# An antibody Fv against a bacterial putative zinc ribbon domain-containing protein

The surface this Fv covered on its target, a bacterial putative zinc ribbon domain-containing protein, consisted of a helix, the loop following it and a neighbouring cysteine-bearing region. It mixed charged and polar side chains with nonpolar patches.

Target sequence: MHNNTCLACGMPLNDKSDFGMKNEQGSFCKHCITPDQKVKSCEEIFNGGVQFFMTAIPGTEKNFAERIVRKNMNNLPYWKKNKSLCLKGAIATDKEFQEILSKLG

Starting Fv: VH: QVQLVQSGAEVKKPGSSVKVSCKASGYTFTSYFMEWVRQAPGQGLEWMGIIYLKWGLPDYNQRFKGRVTITADESTSTAYMELSSLRSEDTAVYYCARASGLQGIVIDLWGQGTLVTVSS VL: DIVMTQTPLSLSVTPGQPASISCRSSQSLLENGVSNFFHWYLQKPGQSPQLLIYEVSSRESGVPDRFSGSGSGTDFTLKISRVEAEDVGVYYCMQMLERPVTFGQGTKLEIK

A model of the two together, with the target as the first chain:
């Protein structure tokens, strides 16, 4: 099994329906791509990640979700190459990141 | 092929409960959110709640004040919405709706709807 | 709760003519300078709602290019460049920035 994940948001690309595009750097999910096949802005992808955690784990504080998403996105290949001001700011600690992962079971 | 099929219409008395089922097919059930939205006759859409099917943690519209319960059974790819203490104003078509996730939650698939009629 | 207010609530259009539907939110839907939690749905007569435009301006697959969405913050617009008979139904805007998720009251589009 190829571990195929979105370069911009980190979601697994297990289903064909999640696929957006592929370029020389790798693959992107459909949610990180505009209809004209460009990577969405950092702000759009960041906002989506924050909303995901707050909705999937009700009661998650916005500031905490933001720090989790910053930690995740700053470690992704696309954002390491395409540094963005939107990801500057406090990041989650390793302990905090593990806490959210333990809730995912 | 990808679809949400809901249970059939129900007629209920005030004070009782209804449980509507929503069976998913043609996609990976646990990779999505399931939302419940209702529509009273001749009126607009009202959001009832949401659950991320992988983690099973529901969240609800507080307008229902604890009367709504959203659950899922992964083994049957079926989501459920139960509404208790029914009143006549709960007469509506109830929809389940799939939503995808990581860039903002977007409803992209709706069930056919289940009419629930509450009458004395 | 964020209240979504649509205008007009009813619209009667001669075939081939343009149509425009406005949606205003009671609070800004901007987050980090973008409004990506705003969507449009169409409910055709006797059918379930269907996604039309997501994230303000992106057309769902299969949606004709005569449909376009625009706006930011509190003011959003759906336009149909040339209305066709198949466009009849009720159009709803929706926000998912904050819970509860809320919809506009709907705009019923009819052919004149």
């Amino acid at each position: 099994m190829h571990n195929n994940t979105c370069l911009a948001c980190g979601m697994p690309l297990n289903d064909k329906s999640d696929f957006g595009m592929k370029n020389e750097q790798g693959s992107f999910c459909k949610h990180c791509i505009t209809p004209d096949q460009k990577v969405k802005s950092c702000e759009e992808i960041f906002n989506g990640g924050v909303q995901f955690f707050m909705t999937a784990i009700p009661g998650t504080e916005k500031n905490f979700a933001e720090r989790i998403v910053r930690k995740n996105m700053n470690n992704l290949p696309y954002w390491k190459k395409n540094k963005s001001l939107c990801l500057k700011g406090a990041i989650a600690t390793d302990k905090e990141f593990q806490e959210i992962l333990s809730k995912l079971g | 092929q990808v679809q949400l099929v809901q249970s059939g219409a129900e007629v209920k008395k005030p004070g009782s409960s209804v449980k509507v089922s929503c069976k998913a097919s043609g996609y990976t059930f646990t990779s999505y959110f399931m939302e419940w939205v209702r529509q009273a006759p001749g009126q607009g859409l009202e959001w009832m709640g949401i659950i991320y099917l992988k983690w099973g943690l529901p969240d609800y519209n507080q307008r229902f004040k604890g009367r709504v319960t959203i659950t899922a059974d992964e083994s049957t790819s079926t989501a459920y919405m139960e509404l208790s203490s029914l009143r006549s104003e709960d007469t509506a078509v109830y929809y389940c709706a799939r939503a995808s996730g990581l860039q903002g939650i977007v409803i992209d698939l709706w069930g056919q709807g289940t009419l629930v009629t509450v009458s004395s | 709760d964020i209240v979504m207010t649509q205008t007009p609530l009813s619209l009667s259009v001669t075939p081939g003519q343009p149509a425009s539907i406005s949606c205003r939110s009671s609070q800004s839907l901007l987050e980090n300078g973008v409004s990506n939690f705003f969507h449009w749905y169409l409910q055709k007569p006797g059918q379930s709602p269907q996604l039309l435009i997501y994230e303000v301006s992106s057309r769902e697959s299969g949606v004709p290019d005569r449909f376009s969405g625009s706006g930011s913050g509190t003011d959003f617009t759906l336009k149909i460049s040339r209305v066709e008979a198949e466009d009849v139904g009720v159009y709803y805007c929706m926000q998912m920035l904050e819970r509860p998720v809320t919809f506009g009251q709907g705009t019923k589009l009819e052919i004149k």

Every structure here was computed, and every verdict came from a prediction of interface quality rather than a measured affinity. Numbering is sequential along each chain, without an antibody scheme. Binder residues are marked heavy-chain or light-chain, and each mutant was built on the running best, initially the starting Fv.

## The rim and the central helix

Light-chain p.Ser58Trp changed a CDR-L2 serine that rested against target Pro35. The binder's predicted grip stayed about as it was, and the mutation was not kept. The tryptophan reached target Thr34 as well as Pro35, so there seemed to be room for a large ring but little reward for it.

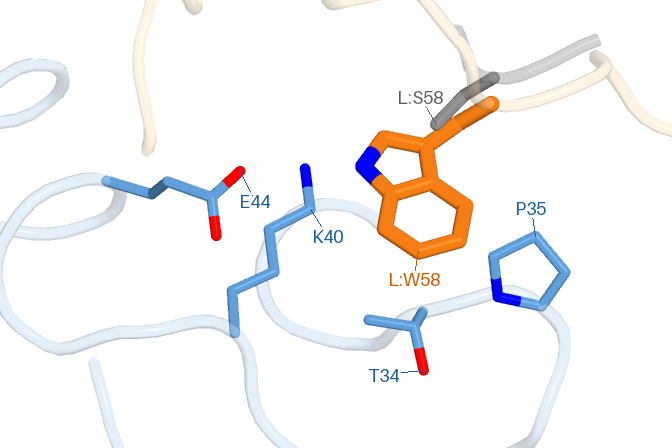
Light-chain p.Ser58Trp near target Thr34 and Pro35, with the old side chain gray, the new one orange and target residues blue. Here and below, any dashes link polar atoms that lie close in one sampled model; the discussion ignores those that don't recur across predictions.

Heavy-chain p.Ser31Asp came paired with light-chain p.Met96Tyr. The CDR-H1 serine had only grazed target Asp15, while the CDR-L3 methionine had hydrogen bonded through its backbone to target Gln51. This mutant was a far weaker predicted hit than the running best. It could not be placed reliably on the target. Repulsion from Asp15 or crowding by the tyrosine was plausible, but neither mutation was tested alone.

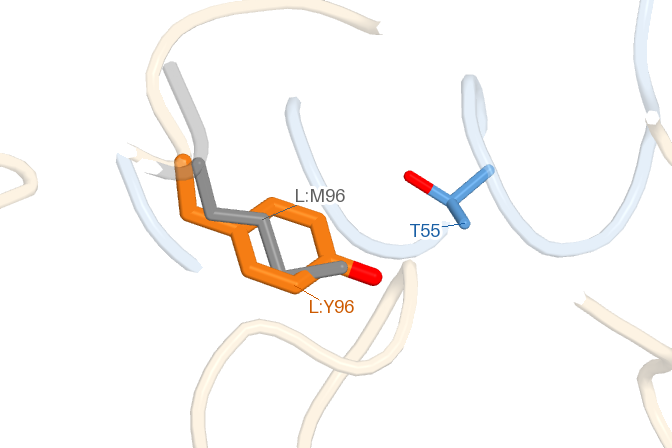
Light-chain p.Met96Tyr, superimposed on the earlier design's pose, beside target Thr55.

Heavy-chain p.Ile105Ser replaced a CDR-H3 isoleucine that lay against target Thr55. In silico, affinity declined sharply relative to the running best. No dependable binding geometry emerged, though a small polar serine would probably have covered the threonine's methyl group poorly.

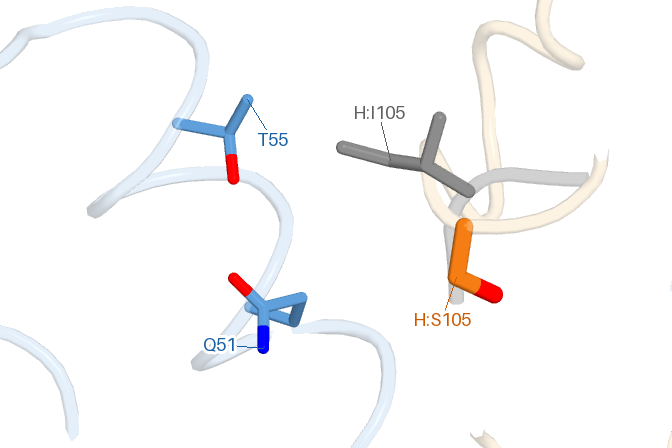
Heavy-chain p.Ile105Ser, overlaid on the earlier design's pose, with target Gln51 and Thr55.

Heavy-chain p.Thr28Arg was combined with light-chain p.Asn32Ser. The threonine had hydrogen bonded to target Asp15, and the asparagine had touched target Glu43 and hydrogen bonded to Asn47. The pair was expected to weaken the complex. The arginine merely brushed target Asn14 and the serine hardly reached Glu43, so the loss of those hydrogen bonds was a likely cause.

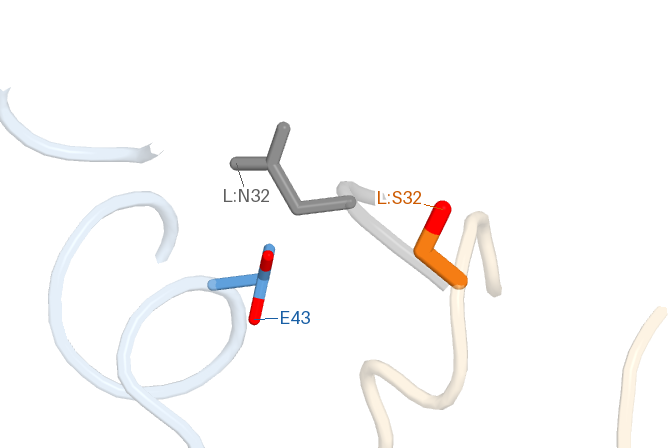
Light-chain p.Asn32Ser beside target Glu43, with the old binder superimposed on the new pose.

## CDR-H3 and CDR-H2 around target Phe52

Heavy-chain p.Leu102Ile and p.Gln103Phe altered neighbours in CDR-H3. The leucine had contacted target Met11 and Phe52, with a backbone-to-backbone hydrogen bond to Gly49, and the glutamine had lain against target His31 and Cys32. Predicted affinity increased, and this mutant became the running best.

The isoleucine now met target Met11, Asp18, Cys29 and His31, while the phenylalanine settled over Cys9, Gly48 and Gly49. Glycines leave a helix backbone exposed, which likely gave the flat ring somewhere to lie. This mutant alone could not divide the credit between the mutations.

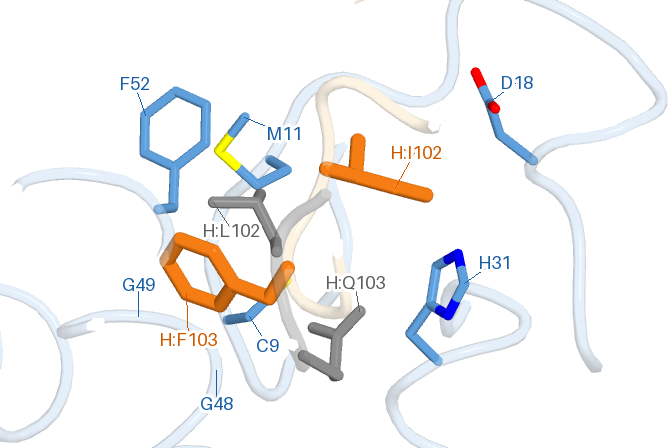
Heavy-chain p.Leu102Ile and p.Gln103Phe among target Cys9, Met11, His31, Gly48 and Gly49.

Heavy-chain p.Tyr52Leu removed a CDR-H2 ring that touched target Phe52 and Ala56. The modelled grip loosened. Leucine kept Ala56 but no longer reached the target phenylalanine, suggesting that contact between the aromatic rings mattered. Nearby binder contacts with target Ile57 and Pro58 were also lost.

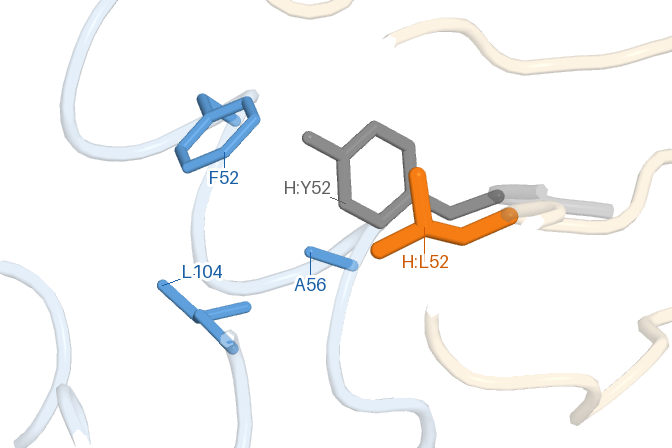
Heavy-chain p.Tyr52Leu with target Phe52, Ala56 and Leu104.

Heavy-chain p.Phe103Gln put glutamine back in place of the ring covering target Cys9, Gly48 and Gly49. The result was a weaker computed hit than the running best. Glutamine contacted target Cys9, Cys29, His31 and Cys32 but left the glycines. Because heavy-chain Ile102 stayed, this comparison isolated a benefit of phenylalanine over glutamine, probably from better nonpolar packing.

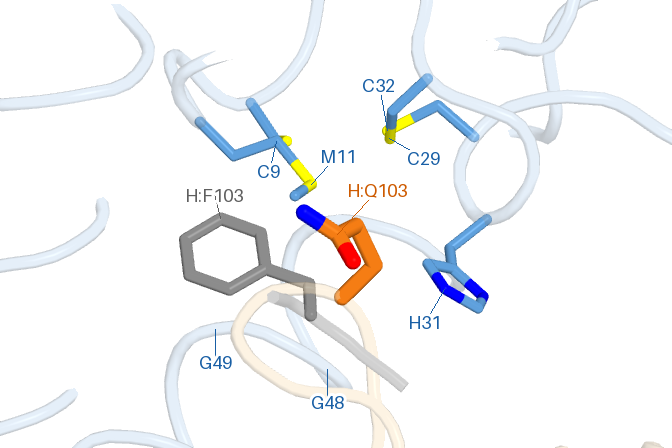
Heavy-chain p.Phe103Gln with target Cys9, Cys29, His31, Cys32, Gly48 and Gly49.

Heavy-chain p.Phe103Glu exchanged the same ring, over the same cysteine and glycines, for an acid. In silico, affinity fell far below that of the running best. There was no trustworthy pose to inspect, but burying a carboxylate in a largely nonpolar site would presumably have cost it its water with little in return.

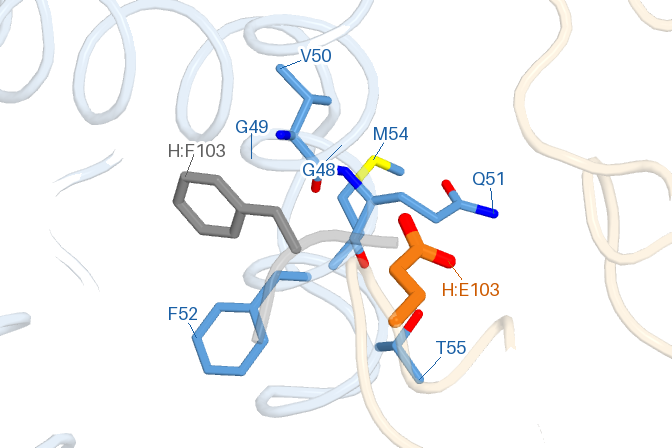
Heavy-chain p.Phe103Glu, placed on the earlier design's pose, near target Gly48, Gly49 and Phe52.

Heavy-chain p.Ile102Arg and p.Phe103Trp enlarged both the isoleucine by target Met11, Asp18, Cys29 and His31 and the ring over the glycines. Together they were expected to weaken the complex. Arginine lay against target Met11, Pro12 and Phe52, away from Asp18. Tryptophan hydrogen bonded to the target Cys9 backbone and touched Met11, Gly49, Phe52 and Phe53. Those contacts may have failed to offset the departure from His31, although either mutation could have been responsible.

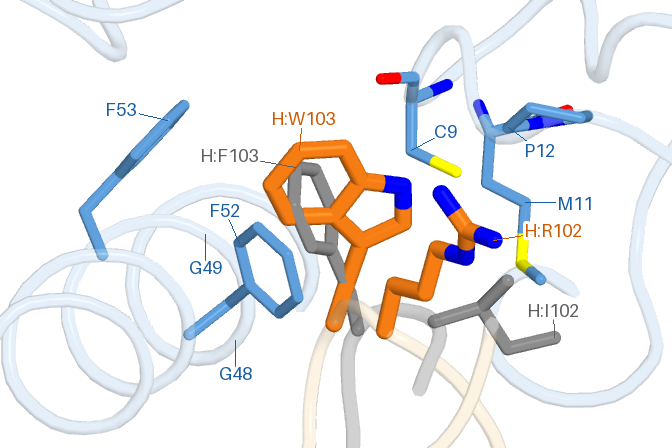
Heavy-chain p.Ile102Arg and p.Phe103Trp with target Cys9, Met11, Pro12, Phe52 and Phe53.

Heavy-chain p.Trp55Thr shrank a CDR-H2 residue that spanned target Ala56, Ile57, Lys103 and Leu104 and hydrogen bonded to the Lys103 backbone. Computed affinity increased, making this the running best. Threonine retained target Leu104 and hydrogen bonded to the Ala56 backbone. Heavy-chain Tyr52 also reached target Leu104, and heavy-chain Lys54 met target Gly105, so the smaller residue may have let its neighbours settle closer.

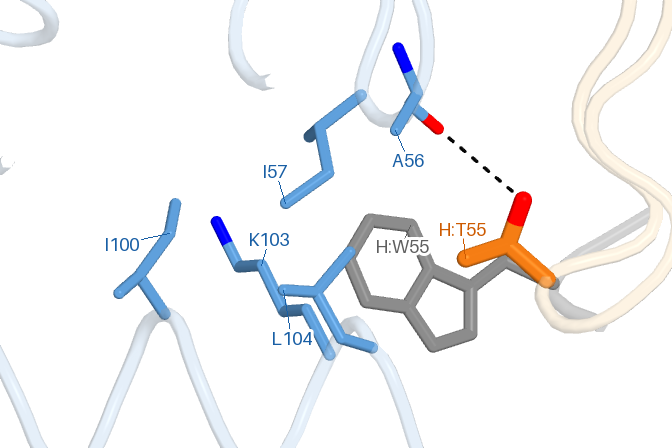
Heavy-chain p.Trp55Thr with target Ala56, Ile57, Lys103 and Leu104.

## CDR-L1 and the polar end of the helix

Light-chain p.Glu31Tyr replaced a glutamate that formed a salt bridge with target Lys62 and held Asn47 through packing and a backbone hydrogen bond. The predicted grip loosened. Tyrosine preserved the Asn47 interactions and touched Lys62, but could not pair with its charge, which was the likely cost. Elsewhere, the loop gained contact with target Asn47 while losing some with Glu43 and Glu44.

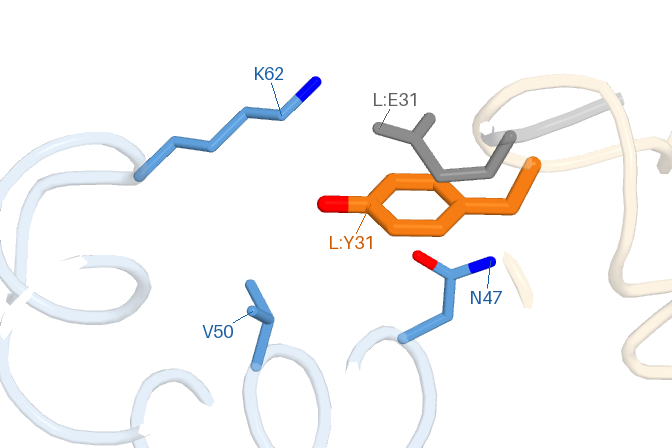
Light-chain p.Glu31Tyr with target Asn47, Val50 and Lys62.

Light-chain p.Val34Tyr enlarged a valine sitting against target Glu43 and Glu44. The mutant was predicted to be a comparable hit to the running best, and valine stayed. Tyrosine kept both glutamates and added a hydrogen bond to target Ser41. Meanwhile light-chain Asn36 traded its bonds to target Asn47 and the Glu44 backbone for bonding to the Glu44 side chain, perhaps cancelling any gain.

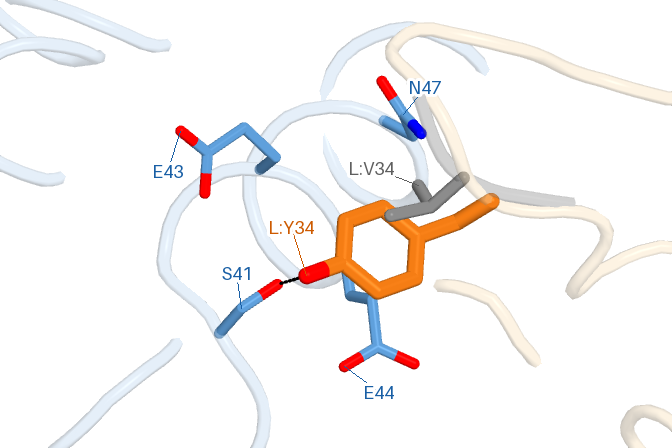
Light-chain p.Val34Tyr with target Ser41, Glu43, Glu44 and Asn47.

## The heavy-chain edges

Heavy-chain p.Thr28Arg was tried alone, at a point when the threonine only skimmed target Asn14 and Asp15. In silico, affinity was on par with the running best, which was retained. Arginine made equally marginal contact and formed no salt bridge. This cast suspicion on light-chain p.Asn32Ser in the earlier pair, though the threonine had been hydrogen bonded in that background.

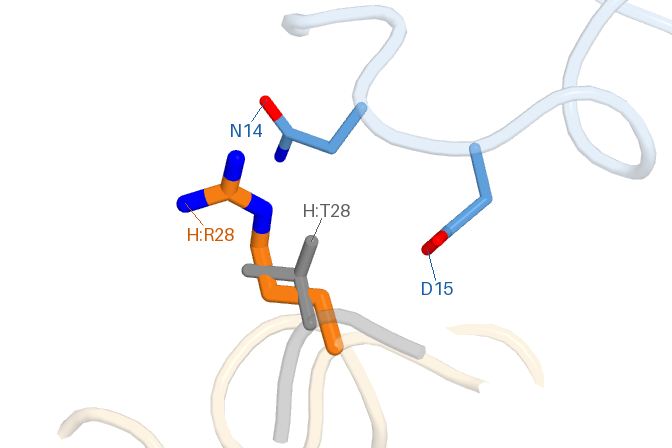
Heavy-chain p.Thr28Arg beside target Asn14 and Asp15.

Heavy-chain p.Asp59Pro changed a CDR-H2 residue lying against target Pro58. It was expected to weaken the complex. The new proline kept that contact, but heavy-chain Leu57 lost target Ile57, heavy-chain Tyr32 lost its hydrogen bond to target Asp15, and light-chain Tyr54 lost target His31. Proline restricts the backbone and lacks an amide hydrogen, so it may have changed how the Fv sat.

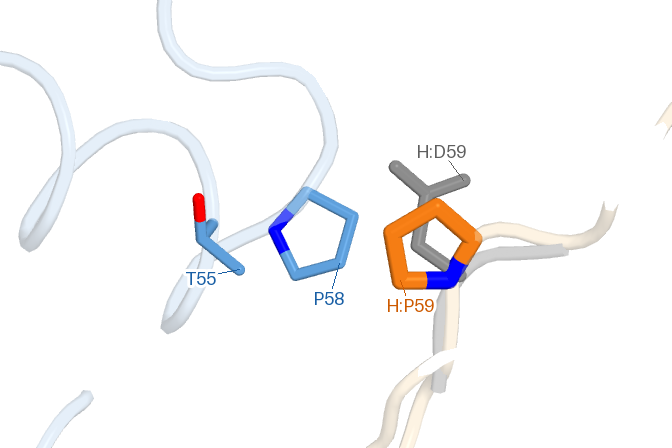
Heavy-chain p.Asp59Pro with target Thr55 and Pro58.

## CDR-H3 and CDR-L2 beside the target cysteines

Heavy-chain p.Phe103Val came with light-chain p.Ser57Val. By then the phenylalanine touched target Cys9, Met11, Gly48, Gly49, Phe52 and Phe53, while the serine scarcely met target Pro35. Predicted affinity roughly matched the running best, and neither mutation was carried forward.

Heavy-chain Val103 contacted target Cys9 and Ile45, and light-chain Val57 rested on target Pro35. Either nonpolar character mattered more than a ring at the heavy-chain position, or the light-chain mutation made up for a loss.

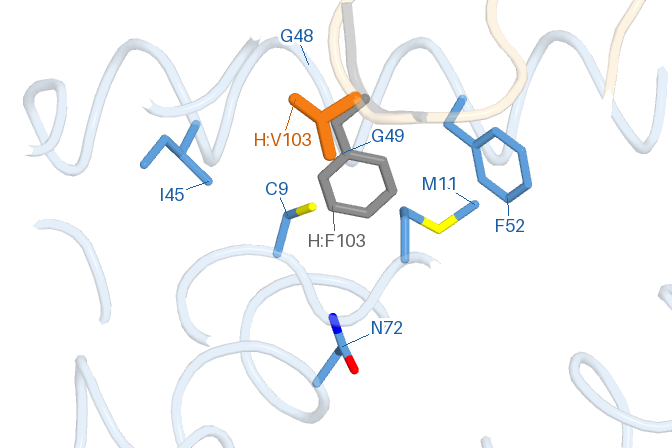
Heavy-chain p.Phe103Val with target Cys9, Met11, Ile45, Gly48, Gly49 and Phe52.

Heavy-chain p.Tyr27Phe, p.Ile102Leu and p.Gly104Leu were combined with light-chain p.Glu55Asp. The tyrosine had grazed target Asp15, and the glycine had grazed target His31 and Gly48. The isoleucine had contacted target Met11, Asp18, Cys29 and His31, while the glutamate had hydrogen bonded to His31 and paired with target Lys40. The modelled grip tightened, and all four mutations entered the running best.

Heavy-chain Leu104 now pressed against target His31, and heavy-chain Leu102 kept the isoleucine's partners except Met11. Heavy-chain Phe27 remained peripheral. Light-chain Asp55 preserved the salt bridge but lost the His31 bond and sat near the like-charged target Glu44, while heavy-chain Thr55 lost its bond to target Ala56. Added packing on His31 was a plausible source of the gain, but no mutation was isolated.

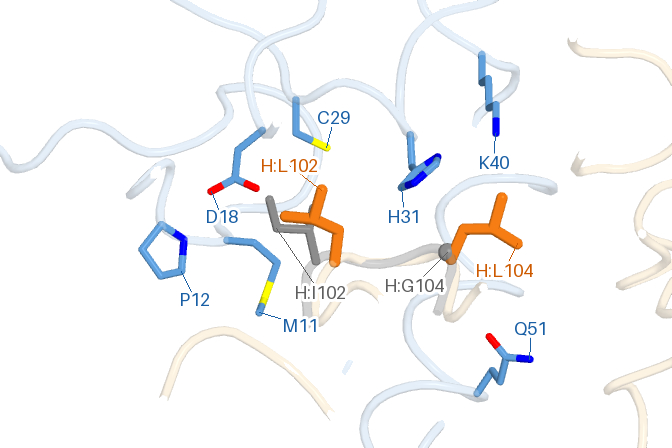
Heavy-chain p.Ile102Leu and p.Gly104Leu with target Met11, Asp18, Cys29 and His31.

Heavy-chain p.Leu102Ile and p.Leu104Thr changed the leucines against target His31, the first of which also touched Asp18 and Cys29. This was a far weaker predicted hit than the running best. Threonine still met His31, but isoleucine shifted to target Met11, Pro12 and Phe52, and heavy-chain Ile105 lost its backbone hydrogen bond to target Gln51. Isoleucine had been tolerated here earlier, so the threonine, or the combination of beta-branched residues, may have reshaped the loop.

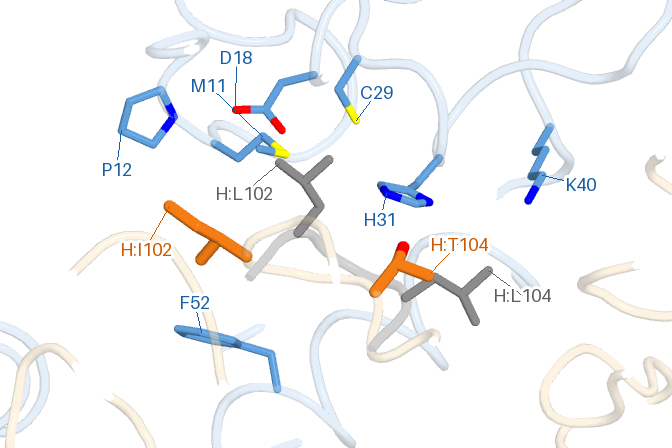
Heavy-chain p.Leu102Ile and p.Leu104Thr with target Met11, Pro12, Asp18, His31 and Phe52.

## The interface as a whole

The best design overall carried heavy-chain p.Tyr27Phe, p.Trp55Thr, p.Gln103Phe and p.Gly104Leu plus light-chain p.Glu55Asp, with heavy-chain position 102 back at leucine. It was predicted to bind far better than the starting Fv.

Its sequence: VH: QVQLVQSGAEVKKPGSSVKVSCKASGFTFTSYFMEWVRQAPGQGLEWMGIIYLKTGLPDYNQRFKGRVTITADESTSTAYMELSSLRSEDTAVYYCARASGLFLIVIDLWGQGTLVTVSS VL: DIVMTQTPLSLSVTPGQPASISCRSSQSLLENGVSNFFHWYLQKPGQSPQLLIYDVSSRESGVPDRFSGSGSGTDFTLKISRVEAEDVGVYYCMQMLERPVTFGQGTKLEIK

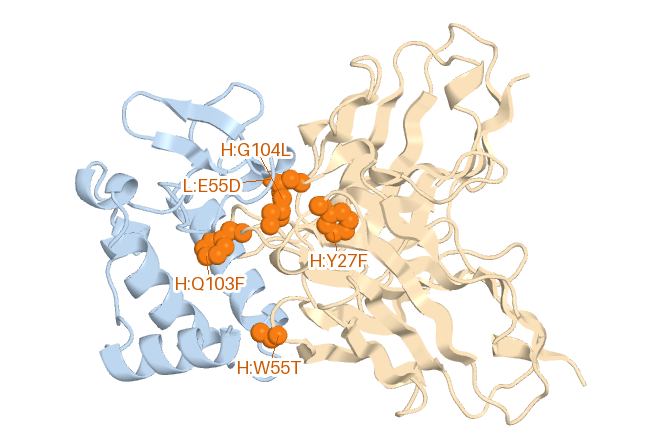
The whole final complex, with the target pale blue, the binder pale orange and side chains that differ from the start as orange spheres.

The predictions favored a hydrophobic CDR-H3. That meant leucine or, depending on its neighbours, isoleucine at heavy-chain 102, and leucine at heavy-chain 104, both against target His31. Heavy-chain Phe103 covered target Cys9 and the helix glycines, and heavy-chain Ile105 covered target Thr55. In CDR-H2 they favored aromatic heavy-chain Tyr52 against target Phe52, with a compact threonine at heavy-chain 55. The polar end of the helix suited polar partners: light-chain Glu31 for target Lys62 and probably light-chain Asn32 for target Asn47.

They disfavored glutamine and especially glutamate at heavy-chain 103, serine at heavy-chain 105, proline at heavy-chain 59, and giving up the Lys62 salt bridge. Paired mutations that moved heavy-chain 102 away from target His31 also fared poorly, as did heavy-chain Asp31 together with light-chain Tyr96. Extra bulk at light-chain 34 or 58, or at heavy-chain 28, brought no clear predicted benefit.